Design review of a minibinder against Pre-mRNA-splicing factor 18

A tyrosine on a helix of the target, Pre-mRNA-splicing factor 18, marks this site, with leucine and isoleucine side chains nearby and a row of basic residues on another helix.

Target sequence: MDIITKFLKFLLGVWAKELNAREDYVKRSVQGKLNSATQKQTESYLRPLFRKLRKRNLPADIKESITDIIKFMLQREYVKANDAYLQMAIGNAPWPIGVTMVGIHARTGREKIFSKHVAHVLNDETQRKYIQGLKRLMTICQKHFPTDPSKCVEYNAL

Starting binder, 87 residues: MKTRKELYDEFVKEMNEKFANITPKLREYMDLQLEVIRKSSDPKALLRVSLKILGKVEDKDFANFLKITAAIFGLVGKIQKADEENQ

This is the structural model for those sequences.
């Protein structure tokens, strides 16, 4: 099983276990049902990603970006994971800083590459959905595996 | 040939029209990102604000947040390109 798939399924399981451990009255409340539905939706959003990984049909640059995000999460470097995530979500380059790619390299065609990648992501509903699923799991990962506040991101609650 | 101010003003008009029906909170976030670019075309400042918003944005606003953020980074690129052509 691909390391991306193994880790993301682990986080889905951690999240499901948390939700199932709640008292019955909480689980059956309006908010409790919404939380459970969100976790199930996230499983659904990620299923195409897992299929593409299994069939080796995921673009190599996207796979590399997700791998980097997961490496940062494994190191509990959540600020770095969040930075890598945003660059993937609005750009495709495995370049170190998105700002330098947008600003500095516009003259060399990097702006064109960056714009093309962003358009690709935003025009693909399946890809947008598993990108959103990954963001939700980053929130879950930090919640369950906290670290130094300087390495943590201020996430909204799911 | 358009000035920075003309590019910005046209872009803001387009964004307000395209995203007229977003949540009040997402509009607040969009206005924060636009304000950074109104005063400076510094991509690092925009990136820092955008990362803070990414952590806080609600699920219902996520798709629109990505569209808005990508568009604003695109504006920075257009301003930089226009500045190069005016050199």
């Amino acid at each position: 099983m691909d390391i991306i798939t193994k880790f993301l399924k682990f986080l889905l399981g951690v999240w499901a276990k948390e939700l199932n451990a709640r008292e019955d009255y909480v689980k059956r409340s309006v908010q409790g049902k919404l939380n459970s539905a969100t976790q199930k939706q996230t499983e659904s959003y990620l299923r195409p990603l897992f299929r593409k990984l299994r069939k080796r049909n995921l673009p190599a640059d996207i796979k590399e970006s997700i791998t980097d995000i997961i490496k940062f999460m494994l190191q509990r470097e959540y600020v770095k994971a969040n930075d890598a995530y945003l660059q993937m979500a609005i750009g495709n380059a495995p370049w170190p800083i998105g700002v330098t790619m947008v600003g500095i390299h516009a003259r060399t065609g990097r702006e064109k590459i960056f714009s093309k990648h962003v358009a690709h992501v935003l025009n693909d509903e399946t890809q947008r959905k598993y990108i959103q699923g990954l963001k939700r799991l980053m929130t879950i990962c930090q919640k369950h595996f906290p670290t130094d506040p300087s390495k943590c991101v201020e996430y909204n609650a799911l | 040939m358009k000035t920075r101010k003309e590019l910005y003003d046209e872009f803001v008009k387009e964004m307000n029209e395209k995203f007229a029906n977003i949540t009040p909170k997402l509009r607040e976030y969009m206005d924060l990102q636009l304000e950074v670019i109104r005063k400076s075309s510094d991509p690092k400042a925009l990136l820092r604000v955008s990362l803070k918003i990414l952590g806080k944005v609600e699920d219902k606003d996520f798709a629109n947040f990505l569209k808005i953020t990508a568009a604003i980074f695109g504006l920075v690129g257009k301003i930089q390109k226009a500045d190069e052509e005016n050199q």

All structures and outcomes here are computed, not measured, and real binding may differ.

The binder docks through helices 3 and 4, with its Leu54 and Phe62 against that tyrosine, target Tyr85. Each trial edits the current lead, which is initially the starting design.

1. Glu84→Thr replaces a helix 4 acid that has no stable target contact. Its predicted effect on binding: a probable wash. The pose moves, but threonine finds no partner either, which may be why little changes. The edit is not kept.

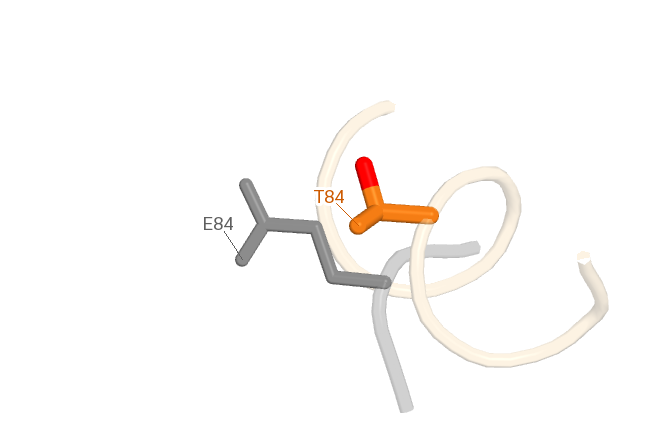
Glu84→Thr, with the old binder laid onto the new pose, the old side chain gray and the new one orange; target residues, blue in close-ups, are too distant to appear. These views use one predicted model apiece and draw its polar contacts as dashes; the description keeps to bonds found in a majority of the models.

2. Phe62→Arg replaces the helix 4 ring resting on target Tyr85 and Gln132. Here's what it does to this binder: it lowers predicted affinity. The variant has no reliable pose, so its contacts are unknown. Losing aromatic packing and placing a positive charge near target Lys135 and Arg136 are both plausible costs. Phenylalanine stays.

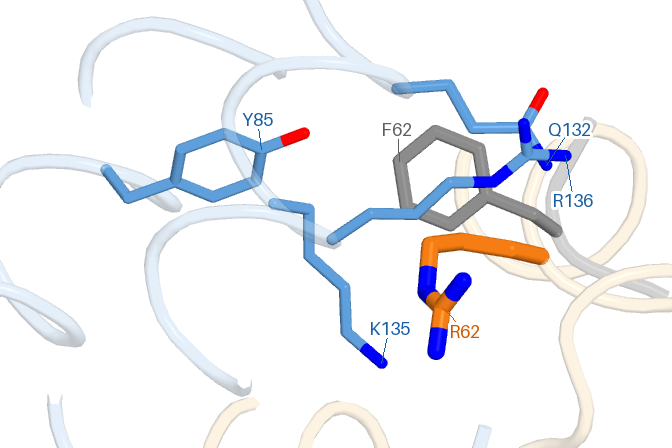
Phe62→Arg laid onto the earlier pose, with target Tyr85, Gln132, Lys135 and Arg136.

3. Phe73→Leu/Gln80→Asp alters two helix 4 residues, which touch target Ile90 and Gly103 respectively. As a variant of the current lead, it is modelled as an about equally effective binder. Leucine only grazes target Ile90, and aspartate has no lasting partner, suggesting that neither original contact is decisive at this stage. Neither edit is kept.

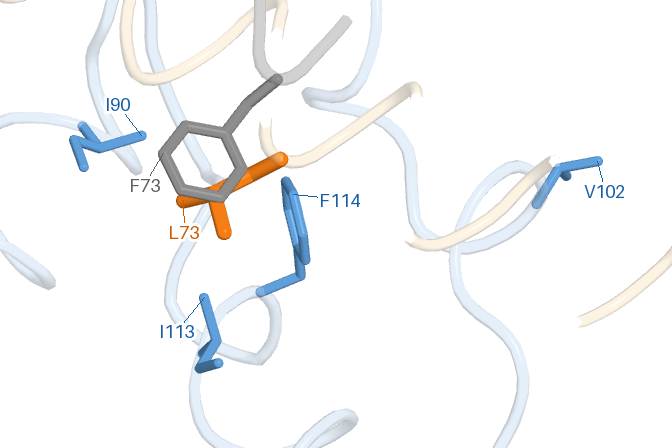
Phe73→Leu with target Ile90, Val102, Ile113 and Phe114.

4. Asp59→Asn/Lys78→Leu also falls on helix 4. The aspartate makes a salt bridge to target Arg136 and a backbone hydrogen bond to target Gln132, while the lysine has no regular contact. The pair's computed effect: a probable wash. Asparagine hydrogen-bonds to both target residues, perhaps compensating for the lost charge, and leucine stays unengaged. The current lead stands.

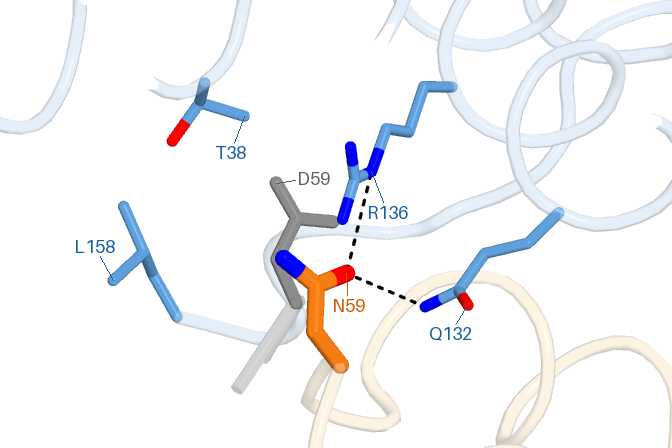
Asp59→Asn with target Thr38, Gln132, Arg136 and Leu158.

5. Pro43→Leu/Ala70→Val changes an unengaged proline on helix 3 and a helix 4 alanine that grazes target Leu122. Here's what the pair does: it raises predicted affinity. In a shifted pose, leucine meets target Glu111 and Lys112, while valine nestles among target Ile90, Ala93, Trp95 and Met101. Added nonpolar burial is a likely reason, though neither edit can be credited alone. Both carry forward.

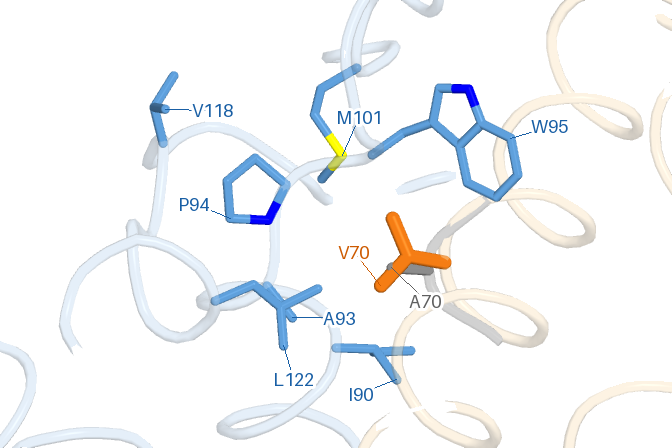
Ala70→Val with target Ile90, Ala93, Trp95, Met101 and Leu122.

6. Thr69→Leu replaces a helix 4 residue that now only brushes target Ile90. This variant is expected to bind about as well as the current lead. Leucine reaches target Leu86 and Ile90, but binder Leu54 loses its backbone hydrogen bond to target Lys135, so gain and loss may cancel. Threonine stays.

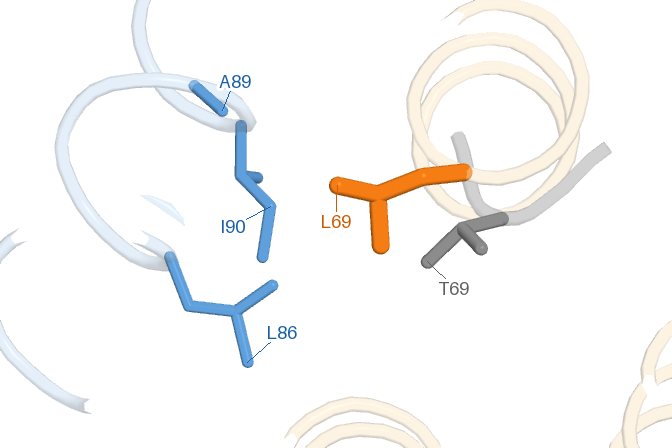
Thr69→Leu with target Leu86, Ala89 and Ile90.

7. Ala71→Leu enlarges a helix 4 residue in glancing contact with target Trp95. Its predicted effect: a probable improvement, and a large one. Leucine settles against target Leu122. As the pose adjusts, binder Val70 reaches target Val121, binder Leu66 meets target Arg128, and binder Lys67 forms a salt bridge with target Glu125. The longer side chain seems to cover a hydrophobic patch beyond alanine's reach. This becomes the current lead.

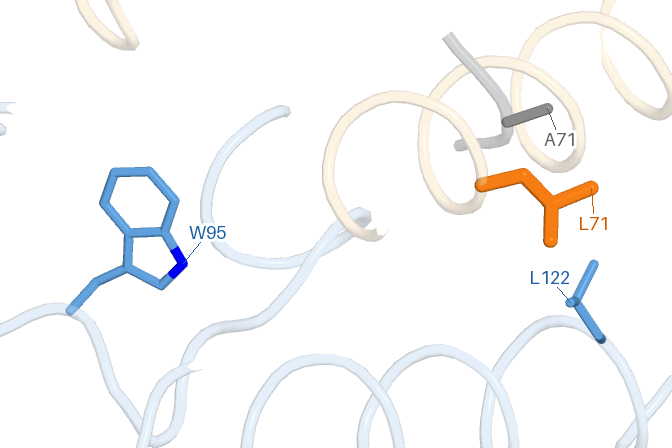
Ala71→Leu with target Trp95 and Leu122.

8. Leu54→Trp changes the helix 3 residue seated among target Asn82, Tyr85, Leu86 and Lys135. As a variant of the current lead, it is predicted to be a far weaker binder. Tryptophan touches target Tyr85, Leu86 and Ala89 but gives up the other partners, and binder Lys67 loses its salt bridge. The indole is probably too bulky for this seat and displaces the binder. Leucine stays.

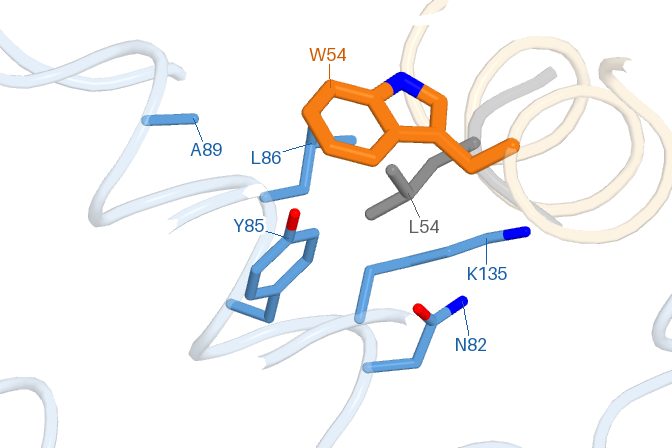
Leu54→Trp with target Asn82, Tyr85, Leu86, Ala89 and Lys135.

9. Gly74→Ile adds a side chain at a helix 4 position with no persistent contact. Here's what it does to this binder: it raises modelled affinity. Isoleucine lies against Pro96 in a target loop. It likely extends the nonpolar face, and replacing glycine may also steady the helix. The edit carries forward.

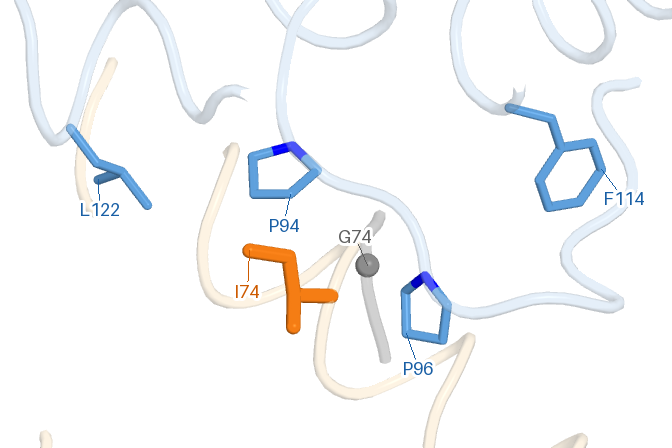
Gly74→Ile with target Pro94, Pro96, Phe114 and Leu122.

10. Asp59→Ser/Ala63→Leu edits helix 4, where the aspartate pairs with target Arg136 and touches target Leu158, and the alanine rests on target Arg128. The computed effect: a probable impairment, and a large one. Serine hydrogen-bonds to target Gln132 and Arg136, and leucine stays against the same arginine as alanine did. Since asparagine was tolerated at binder position 59, lost charge alone is a doubtful explanation; serine's short reach or leucine's bulk may contribute. Both are dropped.

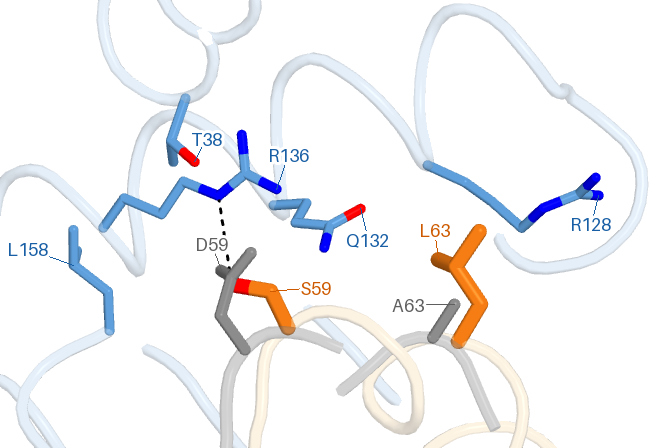
Asp59→Ser/Ala63→Leu with target Arg128, Gln132, Arg136 and Leu158.

11. Leu51→Phe/Asp59→Pro replaces a helix 3 leucine lying on target Asp83 and Leu86, along with the aspartate paired with target Arg136. Relative to the current lead, this is predicted to be a far weaker binder. No dependable pose emerges. The ring may crowd the target helix, while proline removes the salt bridge and could distort the backbone, but the effects cannot be separated. Neither is kept.

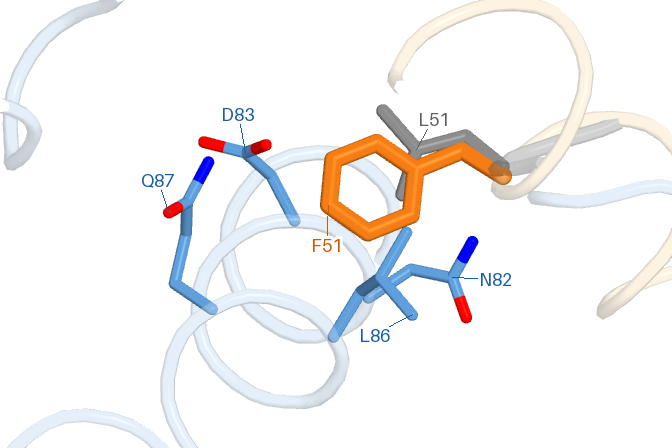
Leu51→Phe laid onto the earlier pose, with target Asn82, Asp83, Leu86 and Gln87.

12. Lys67→Val replaces a helix 4 lysine that leans on target Leu122 and pairs with target Glu125. Here's what it does: it leaves expected affinity about unchanged. Valine keeps the leucine contact without the salt bridge, suggesting that this charge pair contributes little. The current lead stands.

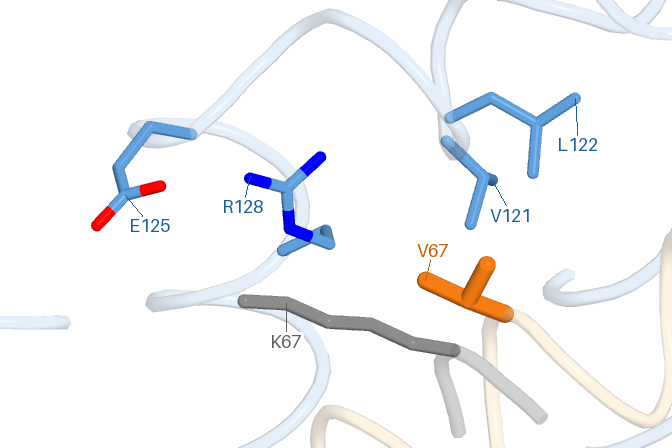
Lys67→Val with target Val121, Leu122, Glu125 and Arg128.

13. Leu43→Glu/Gly55→Glu edits helix 3. The leucine now only skims target Val99 and Val102, and the glycine shares a main-chain hydrogen bond with target Asn156. The predicted effect: a probable impairment, by a wide margin. Binder Glu43 has no partner. Binder Glu55 keeps the hydrogen bond and touches target Val153, but neighboring binder Leu54 loses its bond to target Lys135. Backbone strain or repulsion from target Glu154 could be responsible, though neither edit is isolated. Both are dropped.

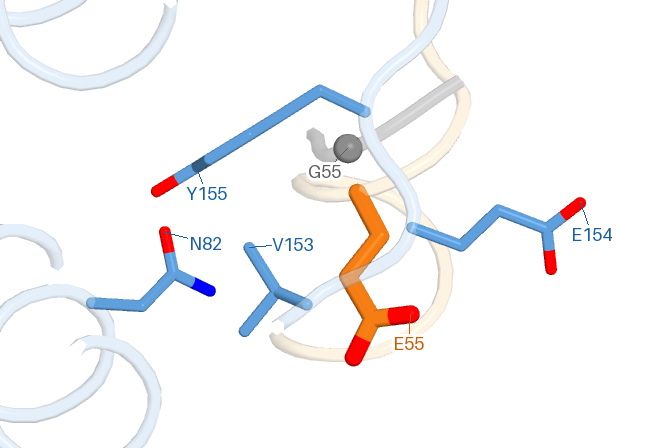
Gly55→Glu with target Asn82, Val153, Glu154 and Tyr155.

14. Lys67→Ala trims the lysine that contacts target Leu122 and Glu125. As a variant of the current lead, it is computed to bind about equally well. Alanine hardly reaches the leucine and cannot form a salt bridge, while binder Leu66 gains contact with target Ala89. As with valine, the long side chain appears dispensable. The edit is not kept.

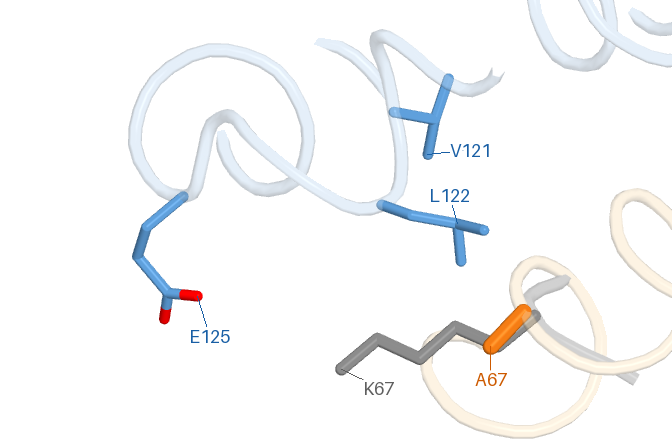
Lys67→Ala with target Val121, Leu122 and Glu125.

15. Leu43→Ala/Ala63→Asp changes the helix 3 leucine skimming target Val99 and Val102 and the helix 4 alanine on target Arg128. Here's what the pair does: it raises predicted affinity. The new alanine has no stable contact, while aspartate forms a salt bridge with that arginine. Binder Phe62 also gains target Ile131, and binder Asp59 hydrogen-bonds to target Gln132. Charge complementarity is a plausible reason, although the edits are not tested separately. Both carry forward.

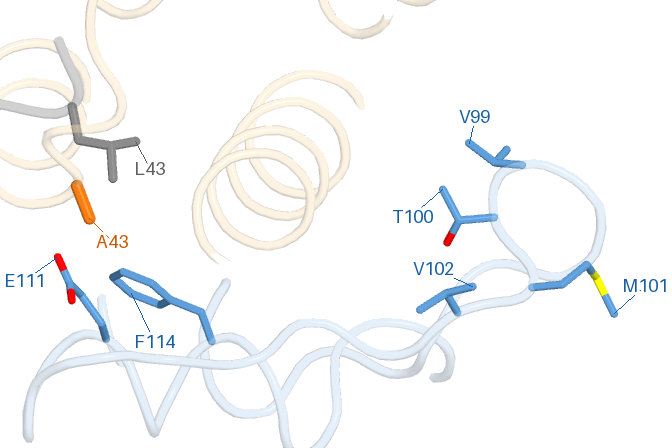
Leu43→Ala with target Val99, Val102, Glu111 and Phe114.

16. Glu84→Lys reverses a helix 4 charge that now pairs with target Arg107. Its modelled effect: a probable wash. Lysine loses that contact, while binder Ala43 and Gln80 reach target Val99 and Pro96 respectively. The peripheral salt bridge may be worth little, or the new packing may offset its loss. Glutamate stays.

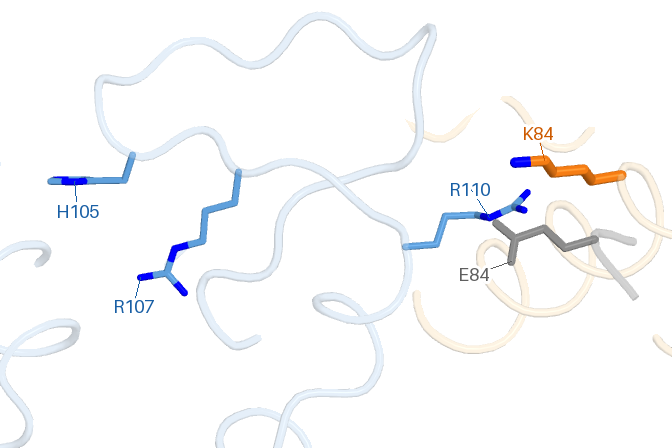
Glu84→Lys with target His105, Arg107 and Arg110.

The best design comes from trial 15 and carries Pro43→Ala/Ala63→Asp/Ala70→Val/Ala71→Leu/Gly74→Ile. It is predicted to bind far better than the start, with a confidently modelled interface.

Final sequence: MKTRKELYDEFVKEMNEKFANITPKLREYMDLQLEVIRKSSDAKALLRVSLKILGKVEDKDFDNFLKITVLIFILVGKIQKADEENQ

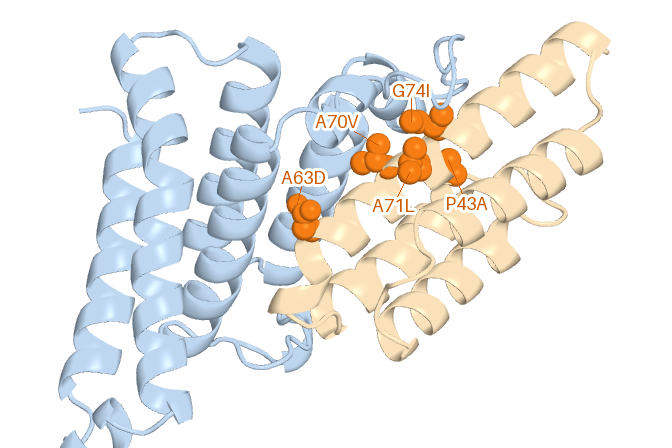
The final complex, with the target pale blue, the binder pale orange and side chains that differ from the start as orange spheres.

The predictions favor a continuous aliphatic face on binder helix 4, covering target Ile90, Val118 and Leu122. Binder Leu71 and Ile74 each help as single edits, the latter ending up against target Val118, while the evidence for Val70 comes from a pair. Around target Tyr85 and Leu86, they favor keeping binder Leu51, Leu54 and Phe62, with Gly55 bonded to the backbone of target Asn156. Opposite target Arg136 and Arg128, they favor aspartates at binder positions 59 and 63, although asparagine at 59 is tolerated in an early pair. Binder positions 67, 69 and 84 appear permissive.

The predictions argue against arginine at binder position 62 and tryptophan at 54. They also disfavor Asp59→Ser/Ala63→Leu, Leu51→Phe/Asp59→Pro and Leu43→Glu/Gly55→Glu, each judged only as a pair. Added bulk seems to pay where a small residue faces uncovered hydrophobic surface, and to cost where a side chain is already well seated.